Client: The target is polyketide cyclase: MMRIDRTVETSAPTSEVFAFLADFTTTEQWDPGTVRTERISGDGGVGTAYANTSRFLGRNTDLTYVVEAYEPGARVELRGENKTVVAHDTMTFVPTATGGTSVRYVADFELKGMARMVAPLLTPAFTRLGDKASDQMRATLDRLGR
The starting minibinder is: DEEEEERKKELEKAKKILRRAKEAMKENGEDDDKEFRDILLIALENVKEDFGSEEAFEEFKKELFA

Here is the predicted structure of the unmutated complex.
């Protein structure tokens, strides 16, 4: 199992940060591993589904993400899945003392079936992607607070 | 040197993982499945720089998917 756990702080207000990140289609703007994320059903709350295409080491992989928890202004959780992979993404939002937002993004990534055998070979690249994603998220969110 | 010997050791470990994964997928009839093939290719490409040359990488890739 591969895990990303990163905290990003921004000056943008929590309501704006939540509205932006809880709409998973915005991964196209801040997640360097995302080629496309399209909402296919739902209104953003629990049960909302997204078709995601991610690019990893030059290859595209499609996942279906479903919102499993939705707490406005505070938390959103998604489960992404295809034949070889399950992803669990959690974003939590805490206002800062200066009127900005602290976002904690936790992603657990688990290979399924026989694909589990290659997990040790993927972990280093996964960690690097997580670092790049957190940097781009911060930059994107800082533009919201302007 | 010490750095090159570590690279070679890690590469042989990676090759063993890839061969075993390919064999397991073949035994389950999944070696022709796009998603399993893609994850195997992704894992292989993640260790490409450890091969030391494009020739060595391509030779192993051909062997793995033969």
């Amino acid at each position: 199992m591969m895990r990303i756990d990163r905290t990003v702080e921004t000056s943008a207000p929590t309501s704006e940060v939540f509205a932006f990140l809880a709409d998973f289609t915005t991964t196209e703007q801040w997640d360097p591993g995302t080629v496309r994320t399209e909402r296919i059903s739902g209104d953003g709350g629990v049960g909302t589904a997204y078709a995601n295409t991610s690019r990893f080491l030059g290859r595209n992989t499609d996942l279906t993400y479903v919102v499993e928890a939705y707490e406005p202004g505070a938390r959103v959780e998604l489960r992404g899945e295809n034949k070889t992979v399950v992803a669990h993404d959690t974003m939590t939002f805490v206002p800062t003392a200066t009127g900005g937002t602290s976002v904690r993004y936790v992603a657990d990534f688990e290979l399924k079936g026989m694909a589990r055998m290659v997990a040790p070979l993927l972990t280093p690249a996964f960690t690097r992607l997580g670092d790049k994603a957190s940097d781009q998220m911060r930059a994107t969110l800082d533009r919201l607070g302007r | 040197d010490e750095e090159e010997e570590e690279r070679k050791k890690e590469l042989e470990k990676a090759k063993k993982i890839l061969r075993r994964a390919k064999e397991a997928m073949k035994e389950n009839g999944e070696d022709d499945d796009k998603e399993f093939r893609d994850i195997l290719l992704i894992a292989l490409e993640n260790v490409k720089e450890d091969f030391g040359s494009e020739e060595a990488f391509e030779e192993f890739k051909k062997e793995l998917f033969a």

Consultant: Every structure and binding outcome here is computed from a predicted interface rather than measured.

Client: What does p.Asp38Asn do in the binder's second helix?

Consultant: Predicted affinity is about the same, so the starting design remains the incumbent, the best so far. Asp38 forms a salt bridge with target Arg59, whereas the neutral Asn hydrogen-bonds to target Arg59, Thr61 and the backbone of Asn60. These polar interactions seem to be a roughly even trade.

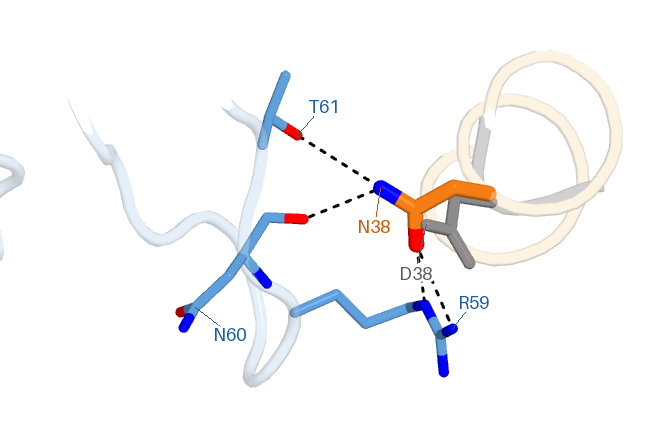
Binder p.Asp38Asn beside target Arg59, Asn60 and Thr61, with the old side chain gray, the new one orange and target residues blue. These views use one predicted model apiece and draw its polar contacts as dashes; the text counts only contacts that most of the models share.

Client: And next door, p.Ile39Thr?

Consultant: This mutant is a poorer predicted binder, and Ile stays. Ile39 rests against target Leu111, Ala115 and Leu122; Thr instead touches and hydrogen-bonds to target Thr84. That bond probably cannot repay the loss of hydrophobic contact.

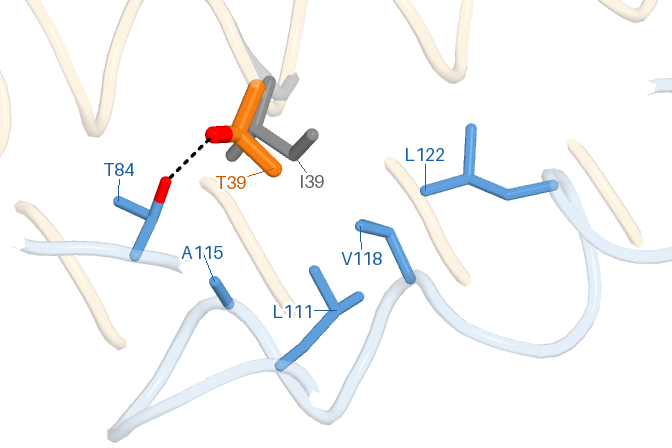
Binder p.Ile39Thr among target Thr84, Leu111, Ala115 and Leu122.

Client: How about p.Met25Ile in the first helix?

Consultant: The prediction hardly moves, so Met is kept. Either hydrophobic side chain meets target Met114. Elsewhere, binder Glu30 gains a salt bridge with target Lys83 while binder Ile39 loses touch with target Leu111, changes that may offset each other.

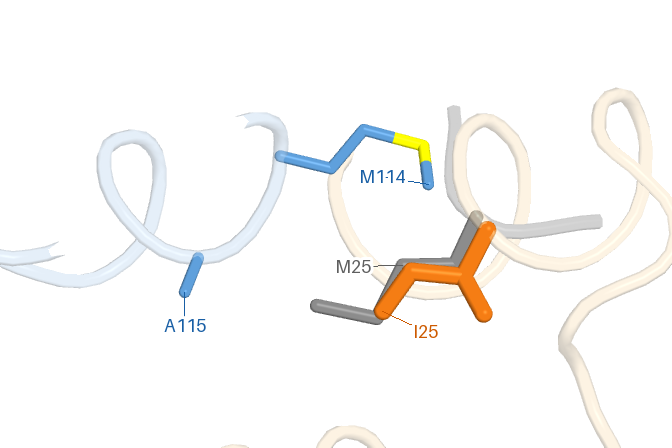
Binder p.Met25Ile near target Met114 and Ala115.

Client: What happens with p.Asn46Ala in the second helix?

Consultant: It is predicted to strengthen binding, and this mutant becomes the incumbent. Asn46 lies against target Leu57 and hydrogen-bonds to the backbone of target Leu121, while Ala only grazes those residues and Leu122. Binder Met25 gains contact with target Ala115, and binder Ile39 loses target Leu122. The contacts alone don't explain the gain, though a polar amide may be costly to bury among leucines.

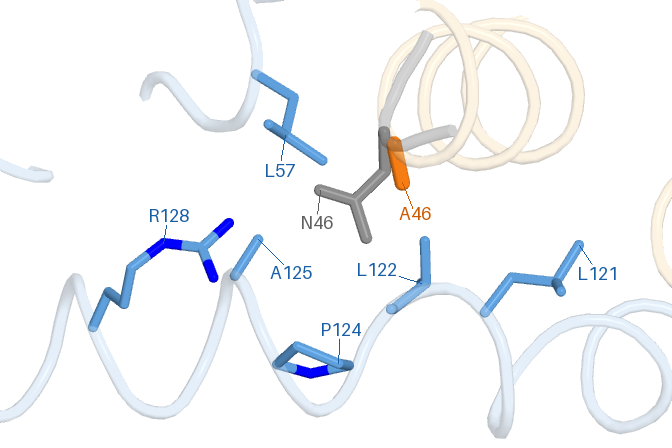
Binder p.Asn46Ala facing target Leu57, Leu121 and Leu122.

Client: With Ala46 in place, what about p.Ala14Phe?

Consultant: Predicted affinity is lower, so Ala14 stays. Both side chains reach target Leu121 from the first helix, and the ring finds no additional partner. Its bulk may be awkward here, but the contacts show no clear cause.

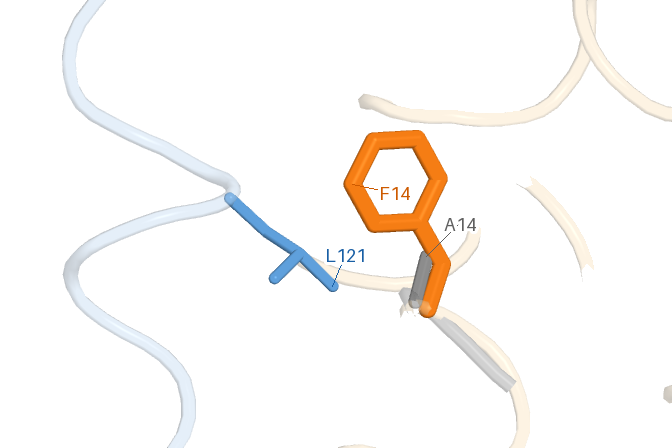
Binder p.Ala14Phe next to target Leu121.

Client: How does p.Ile42His fare in the second helix?

Consultant: It comes out behind in the prediction and is dropped. Ile42 sits against target Phe56, Leu57 and Arg59. His still touches Phe56 and Arg59 and adds hydrogen bonds to their backbones and to target Thr61, but gives up Leu57. Perhaps the new bonds don't cover the cost of fitting a rigid, polar ring here.

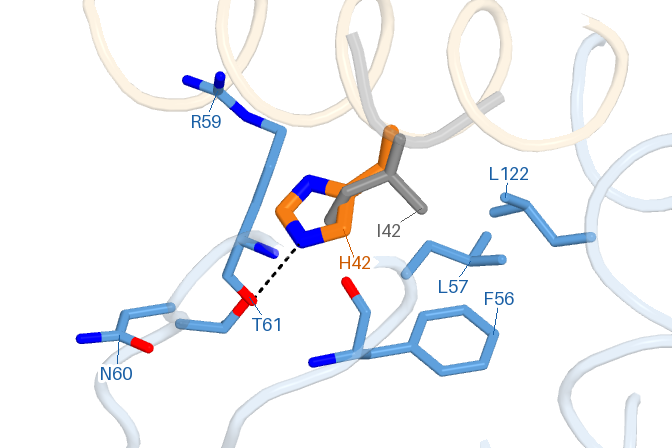
Binder p.Ile42His with target Phe56, Leu57, Arg59 and Thr61.

Client: And p.Ile42Asp at the same position?

Consultant: That is level with the incumbent in the prediction, and Ile remains. Asp exchanges the nonpolar contacts of Ile for a salt bridge with target Arg59, which may compensate. Other contacts shift too: binder Asn28 and Glu30 engage target Met114, while binder Glu35 lets go of target Asn82 and the Lys83 backbone. Position 42 apparently need not be hydrophobic.

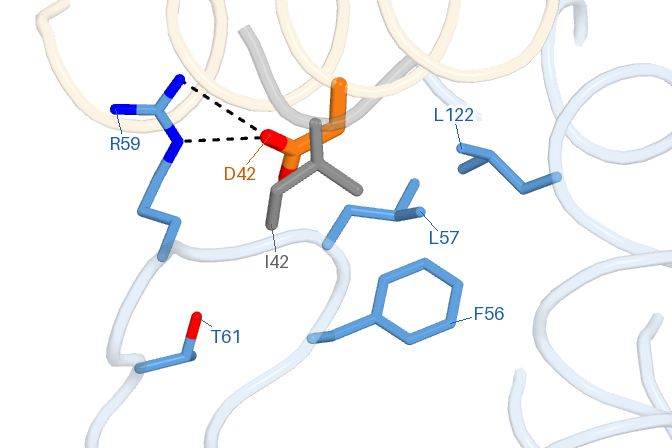
Binder p.Ile42Asp with target Phe56, Leu57 and Arg59.

Client: What does p.Asn28Ser + p.Glu35Asp + p.Leu41Phe give?

Consultant: The mutant is expected to be a weaker binder and is set aside. Ser28 meets target Met114 more fully than Asn does, Asp35 preserves the contacts with target Asn82 and Lys83, and Phe41 leans on target Arg59 as Leu does. Despite gains elsewhere, binder Met25 loses target Ala115 and binder Ile39 loses target Leu111. Those losses may matter, but no single replacement can be blamed.

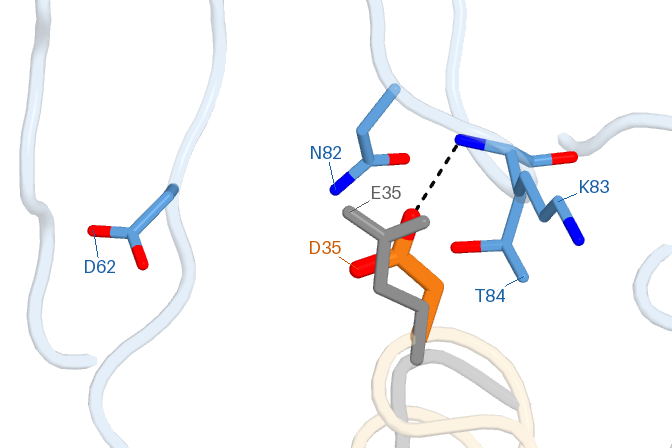
Binder p.Glu35Asp near target Asn82, Lys83 and Thr84.

Client: What about p.Asn28Thr by itself?

Consultant: Predicted binding is essentially unchanged, and so is the incumbent. Asn and Thr both merely brush target Met114 from the first helix, which suggests a peripheral position. Binder Glu35 loses contact with target Asn82 at no evident cost.

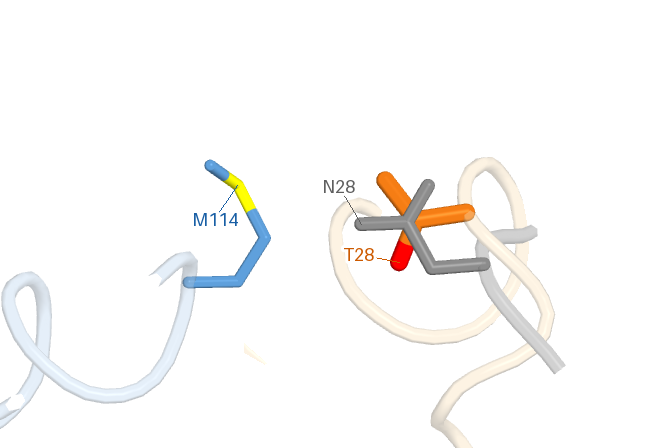
Binder p.Asn28Thr beside target Met114.

Client: How does p.Ala24Gln + p.Glu45Tyr + p.Glu58Gln compare?

Consultant: Together they are predicted to weaken binding, so none is kept. Gln24 adds target Met117 to the Met114 contact of Ala. Tyr45 leaves target Leu57 to touch and hydrogen-bond to target Arg59, and position 58, in the third helix, has no lasting partner either way. Binder Met25 and Ile39 again lose target Ala115 and Leu111 respectively, a possible cause that cannot be traced to one replacement.

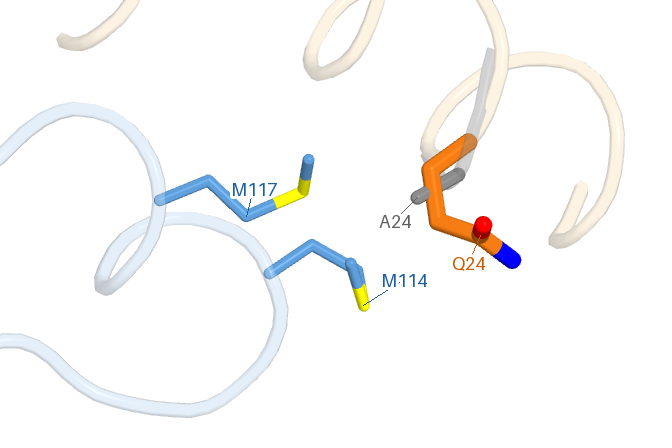
Binder p.Ala24Gln alongside target Met114 and Met117.

Client: And p.Met25Val + p.Asp33Pro + p.Phe36Gln?

Consultant: This is a poorer predicted binder, and the incumbent stands. Val25 keeps target Met114 but not Ala115. Pro33, in a binder loop, removes the salt bridge to target Lys83. Phe36 lies across target Lys83, Thr84 and Ala115, whereas Gln only skims Met114. Losing both a charge pair and nonpolar surface plausibly hurts, though their shares are unknown.

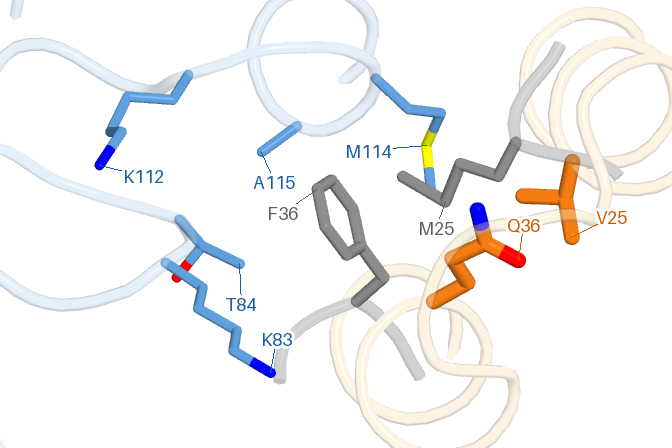
Binder p.Phe36Gln + p.Met25Val with target Lys83, Thr84, Met114 and Ala115.

Client: What does the charge reversal p.Asp38Lys do?

Consultant: Predicted affinity is higher, and Lys38 joins Ala46 in the new incumbent. In the Ala46 design, Asp38 scarcely reaches target Arg59 and Asn60. Lys lies along Arg59, despite their like charges, and hydrogen-bonds to the Asn60 backbone. Asn makes that backbone bond in the starting design without benefit, so the longer chain may be what helps. Shifts elsewhere could contribute: binder Asn28 and Glu30 engage target Met114, though binder Ala14 loses target Leu121.

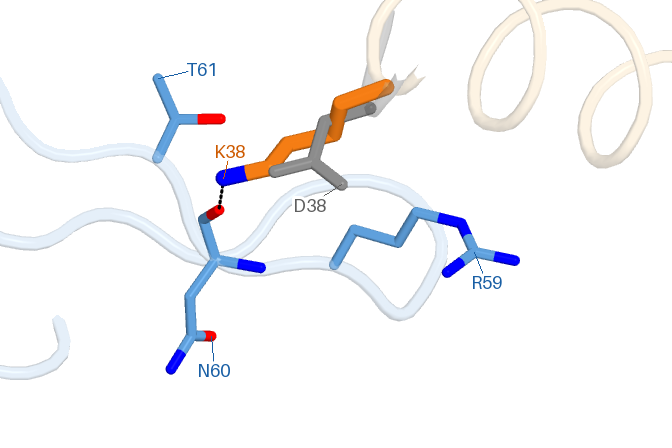
Binder p.Asp38Lys beside target Arg59, Asn60 and Thr61.

Client: On that background, how is p.Ile39Val?

Consultant: The two are about even in the prediction, and Ile is retained. Val touches the same target residues, Thr84, Leu111 and Ala115. It is shorter but likewise hydrophobic and branched at the beta carbon, which appears sufficient.

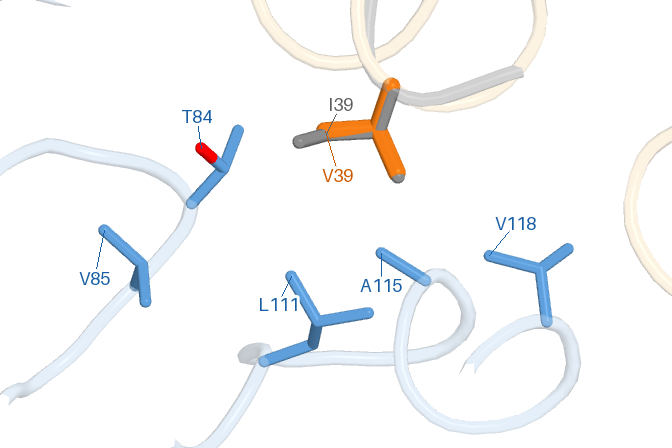
Binder p.Ile39Val among target Thr84, Leu111 and Ala115.

Client: And p.Ile39Leu?

Consultant: Leu comes out behind in the prediction and is not adopted. It keeps target Leu111 and Ala115 but swaps Thr84 for Val118, while binder Ile17, Met25 and Asn28 lose target Val118, Ala115 and Met114 respectively. Taken with Thr and Val, this suggests that the site prefers a side chain that is both nonpolar and beta-branched.

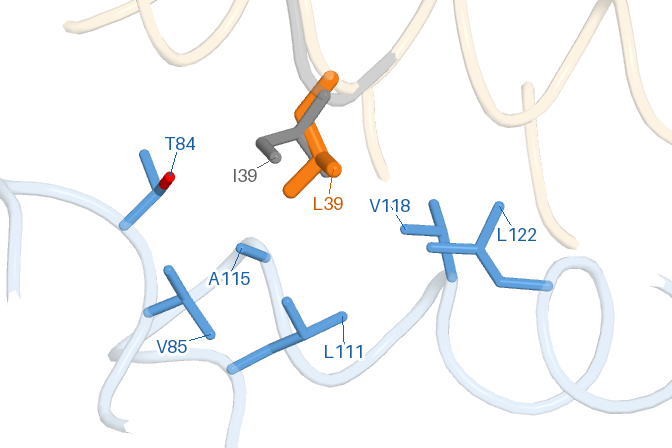
Binder p.Ile39Leu among target Thr84, Leu111, Ala115 and Val118.

Client: What comes of p.Ala21Glu + p.Glu35Lys + p.Ile42Thr?

Consultant: Predicted affinity is far lower, so the incumbent holds. The binder sits differently on the target, and none of the new side chains keeps a consistent contact. In the incumbent, Ala21 meets target Met117, Glu35 grazes target Lys83 and Thr84, and Ile42 fits against target Phe56, Leu57, Arg59 and Leu122. A charge facing Met117 could be disruptive, but the three effects cannot be separated.

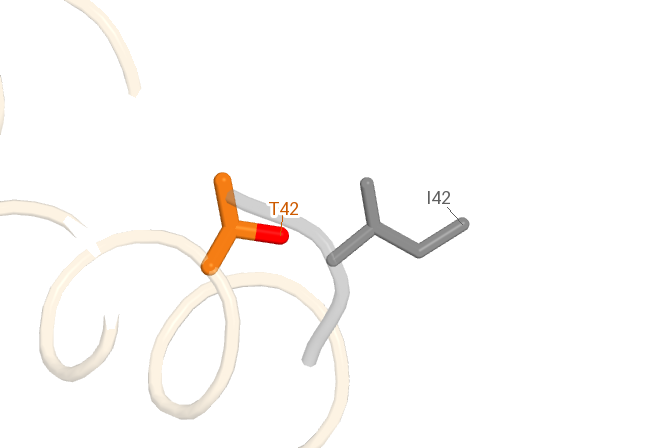
Binder p.Ile42Thr, with the old binder overlaid on the new pose and no target residue near enough to draw.

Client: What about p.Ile17Met + p.Ile42Met + p.Glu59Lys?

Consultant: This mutant is expected to be a stronger binder, and all three replacements enter the incumbent. Met17 keeps the contacts of Ile with target Val118 and Leu121 and extends to Met117 and Pro120. Met42 holds target Leu57 and Arg59 but loses Phe56 and Leu122, while binder position 59 has no stable target contact before or after. Binder Ala14 and Ala43 also gain target Leu121, and binder Ala46 gains target Leu57. Broader hydrophobic coverage is a plausible reason, though no replacement can be credited alone.

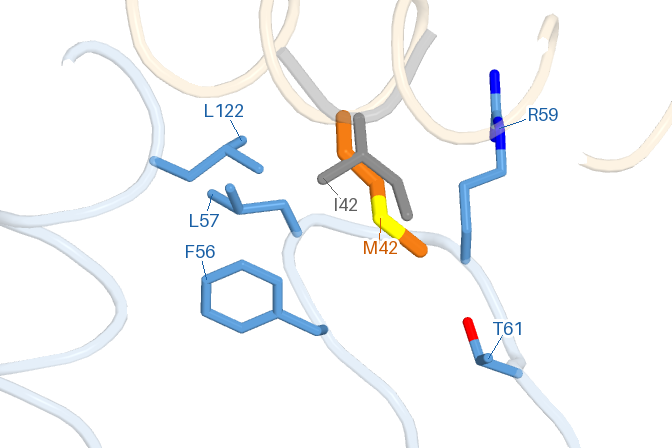
Binder p.Ile42Met with target Phe56, Leu57, Arg59 and Leu122.

Client: From there, how does p.Ala21Thr + p.Met42Arg + p.Glu45Met fare?

Consultant: It is a much poorer predicted binder and is discarded. Thr21 adds target Val118 to the Met117 contact of Ala. Arg42 leaves target Leu57, stays against target Arg59, and hydrogen-bonds to target Thr61 and the Asn60 backbone, a partner that binder Lys38 loses. Met45 has only a glancing contact with Leu57 where Glu rests against it, and binder Ala46 loses Leu57 too. Uncovering that leucine and crowding positive charges may both contribute.

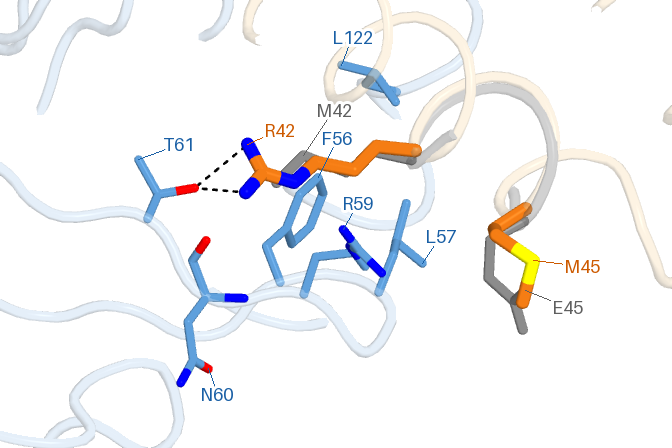
Binder p.Met42Arg + p.Glu45Met near target Leu57, Arg59, Asn60 and Thr61.

Client: Which design is best overall?

Consultant: The one carrying p.Ile17Met + p.Asp38Lys + p.Ile42Met + p.Asn46Ala + p.Glu59Lys, whose predicted affinity is far higher than that of the start. Its sequence is: DEEEEERKKELEKAKKMLRRAKEAMKENGEDDDKEFRKILLMALEAVKEDFGSEEAFEKFKKELFA

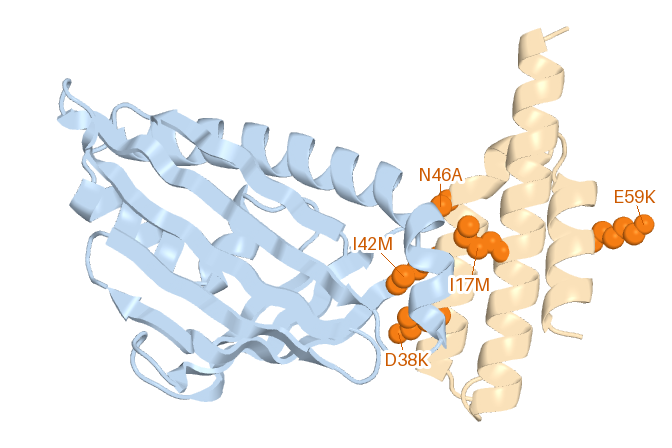
The whole final complex, with the target pale blue, the binder pale orange and side chains that differ from the start as orange spheres.

Client: So what does this target want from a binder?

Consultant: The predictions favor hydrophobic coverage of the target's helical stretch from Met114 to Leu121. Binder Met17, Leu18, Met25 and Phe36 supply it, with small alanines at 14, 21, 24 and 43. Binder position 39, facing target Thr84, Leu111 and Ala115, does best with nonpolar, beta-branched Ile or Val.

Around target Leu57 and Arg59, they favor Ala over Asn at binder position 46, and a long Lys at 38 that reaches the target's Asn60 backbone. Position 42 accepts Ile or Asp, and Met as part of a combination. The best design also keeps the salt bridge from binder Asp33 to target Lys83.

They disfavor Phe at binder position 14, Thr or Leu at 39, and His at 42. Both of the largest predicted losses change 21 and 42 together, each with a third replacement, so that pairing calls for caution. Avoid counting on extra hydrogen bonds to make up for lost hydrophobic contact.